Researcher: A loop rich in leucine and alanine offers little polar chemistry beyond its backbone, while the helices beside it mix greasy and charged groups. How does one small binder suit both? The target is peptidase inhibitor I78 from Novosphingobium.

Target sequence: MRFCLGAAALALLPLGGVRAEAPAPDTCQLSLTARFIGAMAVDQVRRTVQQIARDHPVRWIALGQAITLDANPQRLNVILDENGRIAAIRCG

Starting minibinder, 85 residues: GEAEKQAMLKEYQKILGKQIKSMVEQDVTEKEFMKILAAWVKAQFAQVKSLPEDEKQAALEIVLDLHVFSQKTFERLAAAHKAAQ

The predicted pose of the binder on its target:
């Protein structure tokens, strides 16, 4: 039986149906960098995001990259999609 | 909203936790697991791209949190499994 794969895969999970509401507190000043969502994360963009973030540490997270398990509300997590574009920025 | 996001996250953690436990019991290695997780994250991001704009932020946060949860869960269960050998 060539289709017995359940133990070697993670379920695809529906993500729809949760709408945005009033913004949560912005502990890492996401508003300063939000305009870069959608941009290619080339060197100039990375330097600009770092400069605008000022004292907030920036962590660049590629798809499937192992990440540190600590939490830091002051840190910007800049999440890249499969094409290297900035998909999201969140505190943590 | 936030309550709905947290409820979805909690439910999905239960589903993924069971699957990760099964993988550990079948001796899936950390290297193999990280490949599986990378493929899963890619698939979830593709789904997020197709969502209505006002749902994308919550979906992205869920994927990131489940990514961290899955990595942590695998490491914890793999260590426990090795210790029981």

Modeller: Every structure and outcome here is a computed prediction, untested by experiment. Each step is compared with the baseline, the best design so far.

Researcher: The starting design has no reliable placement, so its contacts are unknown. Should Leu16Phe, in binder helix 1, go into affinity maturation?

Modeller: It's optional; predicted binding seems about the same. Phe16 lies against target Leu10 and Leu13, a plausible hydrophobic match that brings no clear benefit here. The baseline stays.

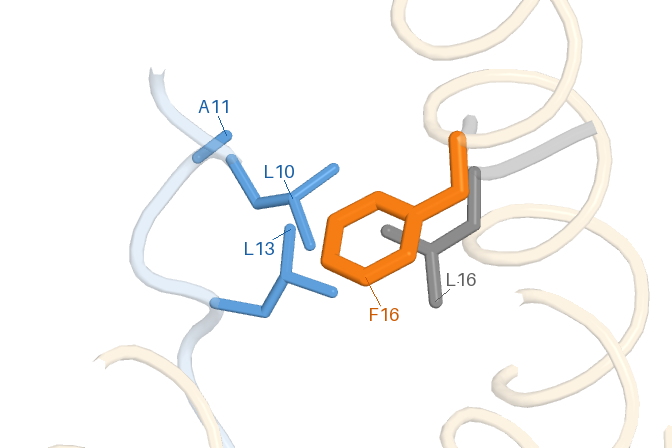
Leu16Phe, with the old side chain gray, the new one orange, and target Leu10, Ala11 and Leu13 blue. Dashes in these pictures mark polar contacts in a single prediction; some don't hold up in repeat predictions, and the text doesn't count them.

Researcher: Does binding survive Trp40Tyr, in helix 2?

Modeller: Predicted binding is essentially unchanged. The binder still lacks a dependable position, so the smaller ring tells us little and isn't kept.

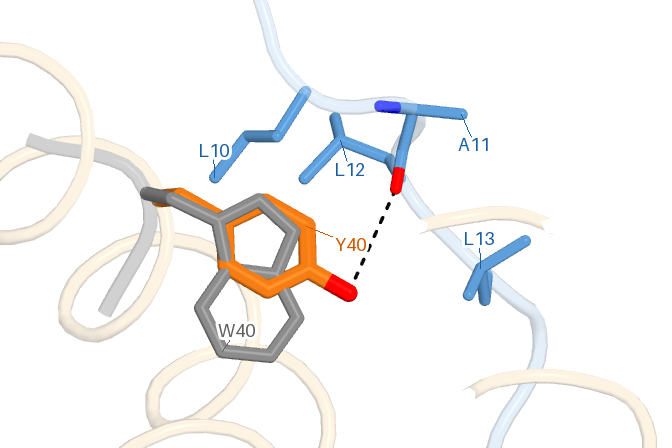
Trp40Tyr beside target Leu10, Ala11, Leu12 and Leu13.

Researcher: Does Val41Phe, also in helix 2, weaken or strengthen binding?

Modeller: Neither; predicted binding is steady. Phe41 meets target Ile61 and Leu63, but touching a greasy patch is apparently not enough. The starting design remains the baseline.

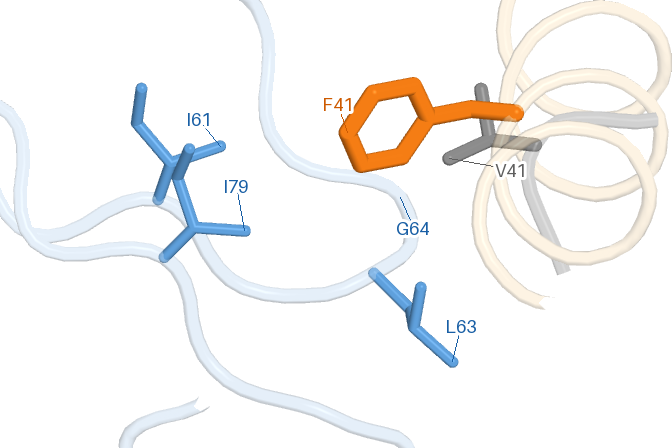
Val41Phe with target Ile61, Leu63, Gly64 and Ile79.

Researcher: Should Tyr12Met and Gln19Ile in helix 1, with His67Gln in helix 3, go forward?

Modeller: No; together they seem to undermine predicted binding. Neither design can be placed with confidence, so contacts can't explain the decline.

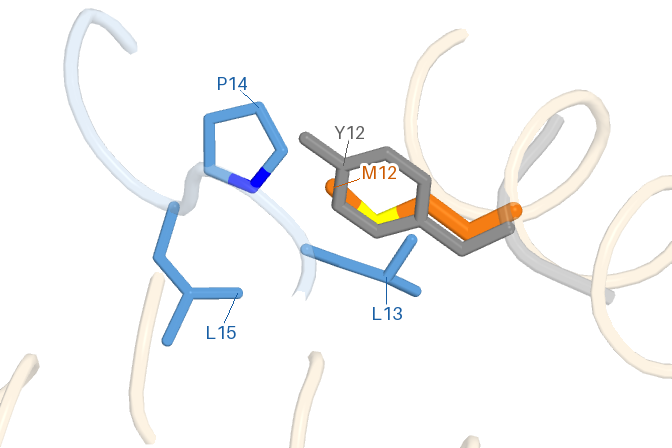
Tyr12Met near target Leu13, Pro14 and Leu15.

Researcher: Does binding survive His67Phe alone?

Modeller: Yes, and it's predicted to improve. The binder now has a defined position, with Phe67 against target Phe36, Gln44, Val45 and Thr48. A nonpolar ring probably suits this largely hydrophobic helical patch better than histidine, whose nitrogens are costly to bury. This becomes the baseline.

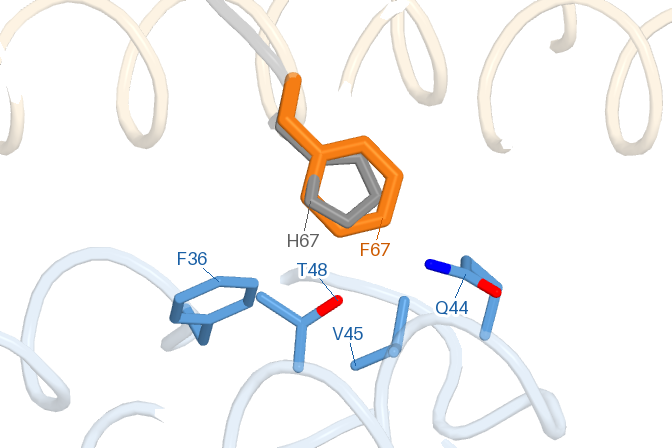
His67Phe with target Phe36, Gln44, Val45 and Thr48, the old binder overlaid on the new pose.

Researcher: Binder Gln19 touches target Leu10 and Ala11 and hydrogen-bonds to the latter's backbone. Binder Val68, in helix 3, rests on target Phe36. Do Gln19Ser and Val68Asp weaken or strengthen binding?

Modeller: They greatly weaken predicted binding, and the placement becomes uncertain. Serine may be too short for the hydrogen bond, and aspartate would put charge against an aromatic ring. Either could be responsible; neither is kept.

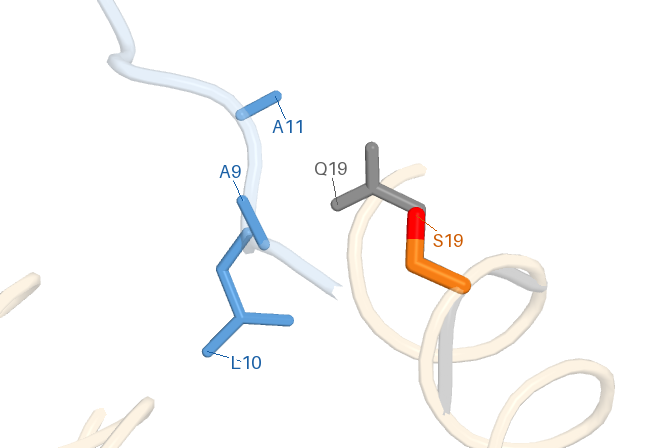
Gln19Ser overlaid on the earlier pose, with target Ala9, Leu10 and Ala11.

Researcher: Along binder helix 3, Ala58 contacts target Val18, Val68 contacts target Phe36, and Lys72 contacts target Gly38. Should Ala58Tyr, Val68Trp and Lys72Leu go into maturation?

Modeller: No; they seem to undermine modelled binding and leave no trustworthy pose. The large rings may crowd places that suit smaller residues, though no single edit can be blamed.

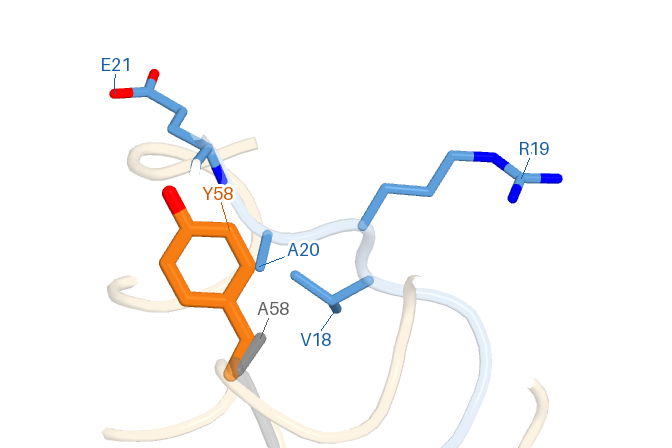
Ala58Tyr overlaid on the earlier pose, near target Val18, Arg19, Ala20 and Glu21.

Researcher: In this baseline, binder Trp40 lies against target Leu10 and hydrogen-bonds to the backbone of target Ala11. Does binding survive Trp40Tyr intact?

Modeller: No, it's predicted to weaken, so tryptophan stays. The new contacts are uncertain, but tyrosine's hydroxyl may be unable to replace the indole NH, whose bond this baseline seems to need.

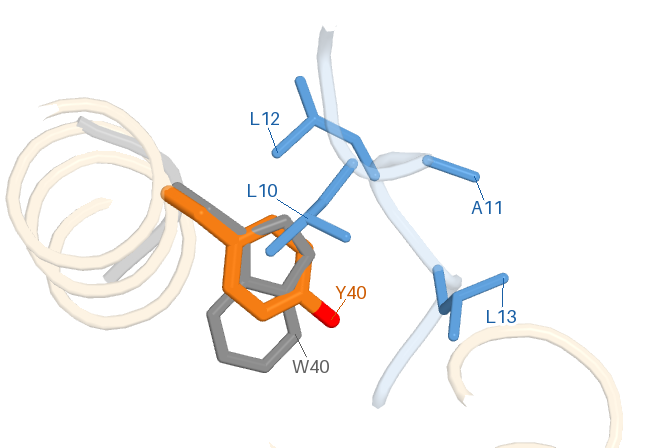
Trp40Tyr alongside target Leu10 through Leu13.

Researcher: Binder Asp65, in helix 3, sits against target Arg35 and forms a salt bridge with it. Does Asp65Gln weaken or strengthen binding?

Modeller: It weakens computed binding, with no clear placement left. Glutamine can hydrogen-bond but is neutral, which suggests the negative charge matters. Aspartate stays.

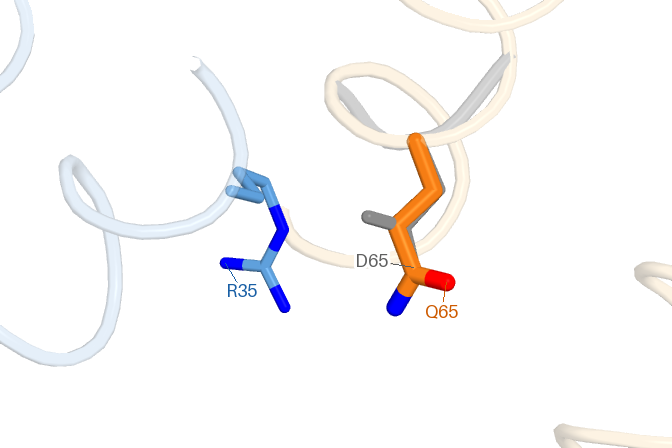
Asp65Gln overlaid on the earlier pose, with target Arg35.

Researcher: Binder Leu16 touches target Leu10 and Leu13, while Ala43, in binder helix 2, only grazes target Leu12. Should Leu16Phe and Ala43Gly go forward?

Modeller: Yes; they seem to boost predicted binding greatly, and both join the baseline. Phe16 touches the same leucines, and Gly43 makes no lasting contact. Binder Gln44, Gln57 and Val68 gain contacts with target Leu15, Pro23 and Arg35, respectively, while binder Ile15 leaves target Leu13. A broader ring and one less methyl may let the target loop settle better, but their contributions can't be separated.

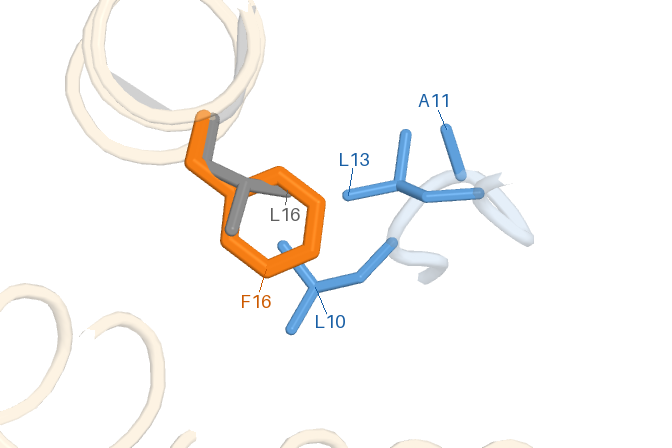
Leu16Phe beside target Leu10, Ala11 and Leu13.

Researcher: Binder Gln19 still touches target Leu10 and bonds to the backbone of target Ala11. Does binding survive Gln19Thr intact?

Modeller: No, it's expected to weaken. Thr19 keeps the leucine contact but loses the hydrogen bond. Elsewhere, binder Lys72 reaches target Gly38 and binder Val68 leaves target Arg35. Like serine, threonine probably lacks the reach of glutamine, which stays.

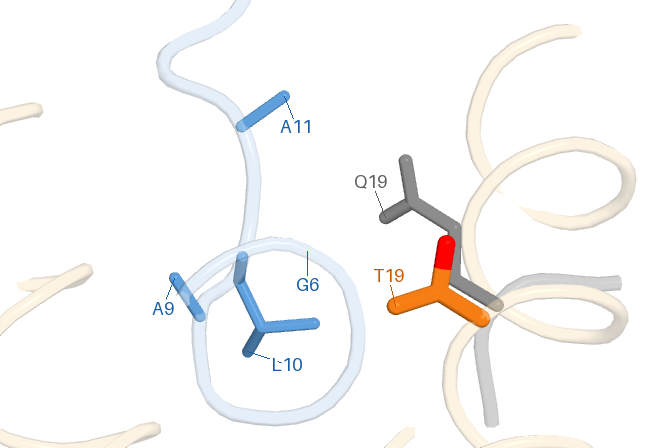
Gln19Thr with target Gly6, Ala9, Leu10 and Ala11.

Researcher: Binder Trp40 also retains its contact with target Leu10 and its bond to target Ala11. Does Trp40Tyr weaken or strengthen binding on this baseline?

Modeller: It sharply weakens predicted binding and is dropped. Tyr40 touches the leucine without bonding to the backbone. Binder Met34 and Ala38 lose target Gln44, and binder Leu37 loses target Leu10. Binder Ile15, Ile20 and Ile62 gain contacts with the loop's leucines, apparently too little to compensate here.

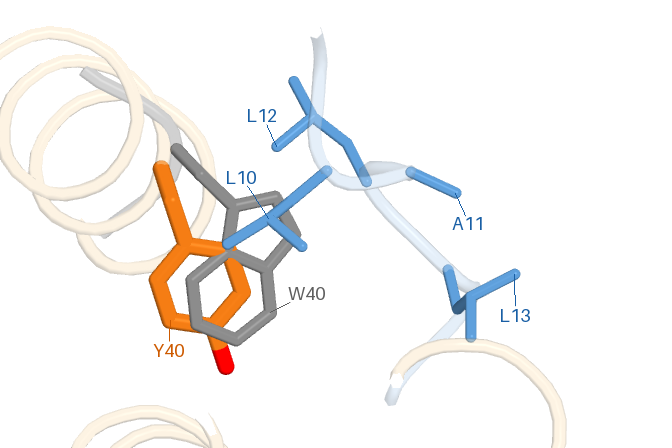
Trp40Tyr near target Leu10, Ala11, Leu12 and Leu13.

Researcher: In binder helix 1, Tyr12 covers target Leu13 and Pro14 and hydrogen-bonds to the proline's backbone, while Ile20 just brushes target Leu10. Should Tyr12Val and Ile20Val go into maturation?

Modeller: No; they seem to undermine predicted binding severely, leaving the pose unresolved. Valine offers neither tyrosine's ring nor its hydroxyl, a likely cost, although shortening Ile20 may contribute.

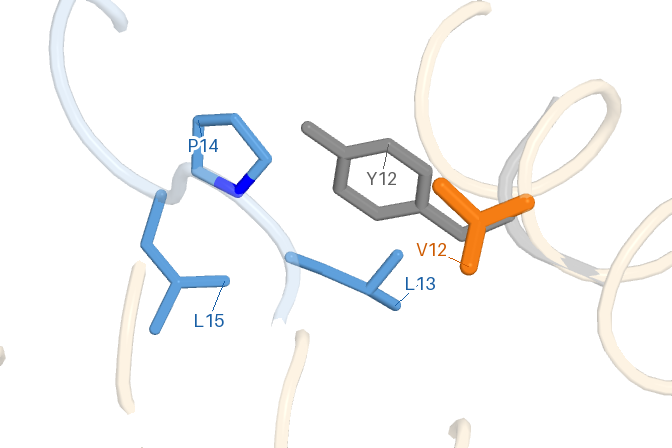
Tyr12Val overlaid on the earlier pose, with target Leu13, Pro14 and Leu15.

Researcher: Binder Lys21, in helix 1, has no persistent contact, and Trp40 holds target Leu10 and Ala11 as before. Binder Gln71, in helix 3, touches target Met40 and bonds to its backbone. Does binding survive Lys21Ala, Trp40Tyr and Gln71Leu?

Modeller: Yes, and it's predicted to improve, so all three enter the baseline. Ala21 has no regular partner, Tyr40 keeps only target Leu10, and Leu71 meets target Val45. Binder Met34, Leu37 and Ala38 lose the same contacts as with tyrosine alone, while binder Ile15, Ile20 and Phe45 gain target Leu13, Leu10 and Ile52, respectively. Added hydrophobic packing may outweigh the lost hydrogen bonds. Since tyrosine alone hurts, the gain presumably depends on one or both companion edits.

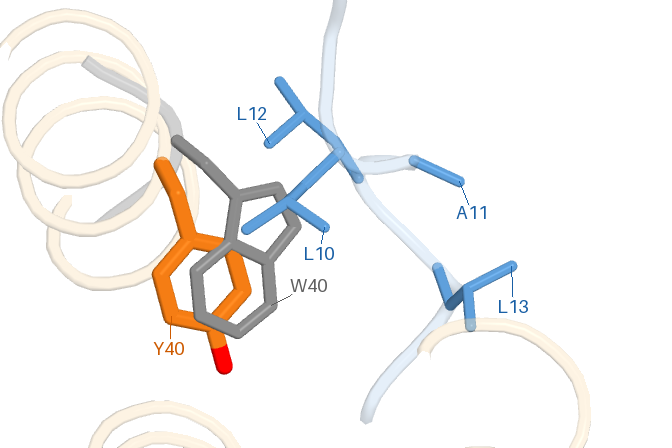
Trp40Tyr with target Leu10 through Leu13.

Researcher: Binder Glu11, in helix 1, makes no stable contact. Binder Phe16 touches target Leu10, Ala11 and Leu13, and binder Tyr40 touches target Leu10. Do Glu11Lys, Phe16Leu and Tyr40Trp weaken or strengthen binding?

Modeller: They weaken modelled binding, so the baseline holds. Lys11 finds no consistent partner and Leu16 loses target Ala11, while Trp40 regains its backbone bond and adds target Leu12. Among other shifts, binder Ile20, Met34 and Phae45 lose target Leu10, Val42 and Ile52, respectively. The restored bond may not repay that lost packing, though the charge reversal could also matter.

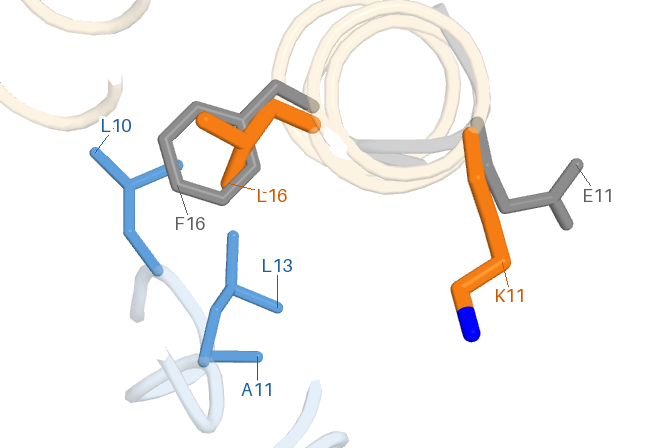
Phe16Leu and Glu11Lys with target Leu10, Ala11 and Leu13.

Researcher: Leu51, in a binder loop, touches target Leu15 and Gly16. In binder helix 3, Glu61 lies against target Arg35 with a backbone hydrogen bond to it, and Glu75 forms a salt bridge with target Arg85. Should Leu51Asn, Glu61Pro and Glu75Gly go forward?

Modeller: No; predicted binding falls steeply, and no reliable placement remains. Asparagine makes a greasy contact polar, proline can disrupt the helix, and glycine removes a charge while favoring disorder. Any of these could contribute.

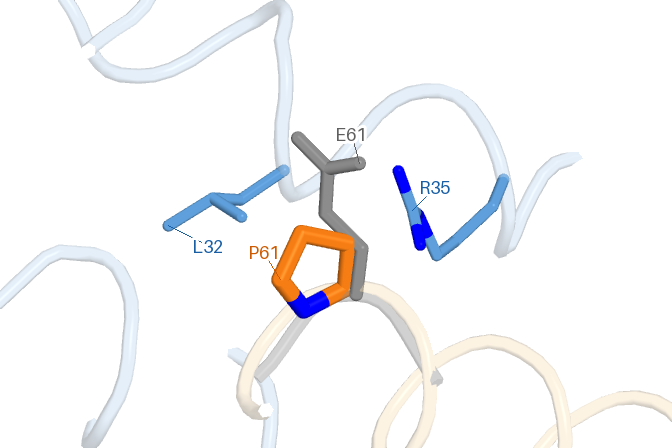
Glu61Pro overlaid on the earlier pose, near target Leu32 and Arg35.

Researcher: Which design comes out best overall?

Modeller: The one carrying Leu16Phe, Lys21Ala, Trp40Tyr, Ala43Gly, His67Phe and Gln71Leu. It's predicted to bind far better than the start, with a confidently modelled interface.

Final sequence: GEAEKQAMLKEYQKIFGKQIASMVEQDVTEKEFMKILAAYVKGQFAQVKSLPEDEKQAALEIVLDLFVFSLKTFERLAAAHKAAQ

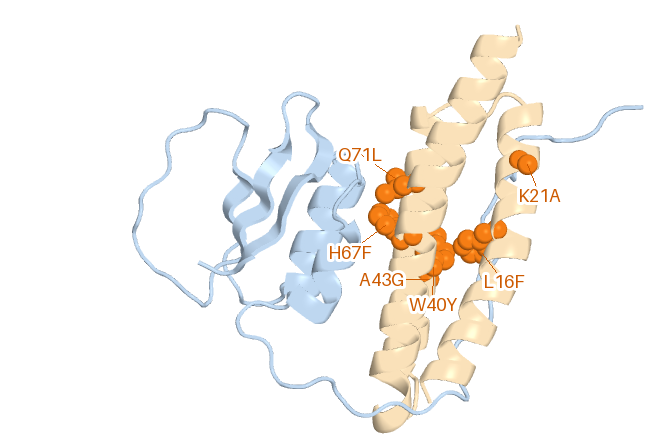
The final complex, with the target pale blue, the binder pale orange, and side chains that differ from the start as orange spheres.

Researcher: What does this target want from a binder?

Modeller: The predictions favor hydrophobic cover on both surfaces. Binder Phe67, against target Phe36 and Val45, is the clearest single gain, with nonpolar binder Leu64, Val68 and Leu71 alongside. On the loop, they favor aromatic rings at binder positions 12, 16 and 40 around target Leu10 and Leu13, though much of that evidence comes from combined edits.

They also favor polar side chains long enough to reach the loop's backbone, as binder Tyr12, Gln19, Gln44 and Gln47 do, and acids facing arginines: binder Asp65 at target Arg35 and, less directly supported, binder Glu75 at target Arg85.

In the binder, they argue against shortening Gln19, neutralizing Asp65, or replacing Trp40 with tyrosine on its own. More tentatively, they disfavor valine at 12, bulk at 58, charge or bulk at 68, and proline or glycine within helix 3.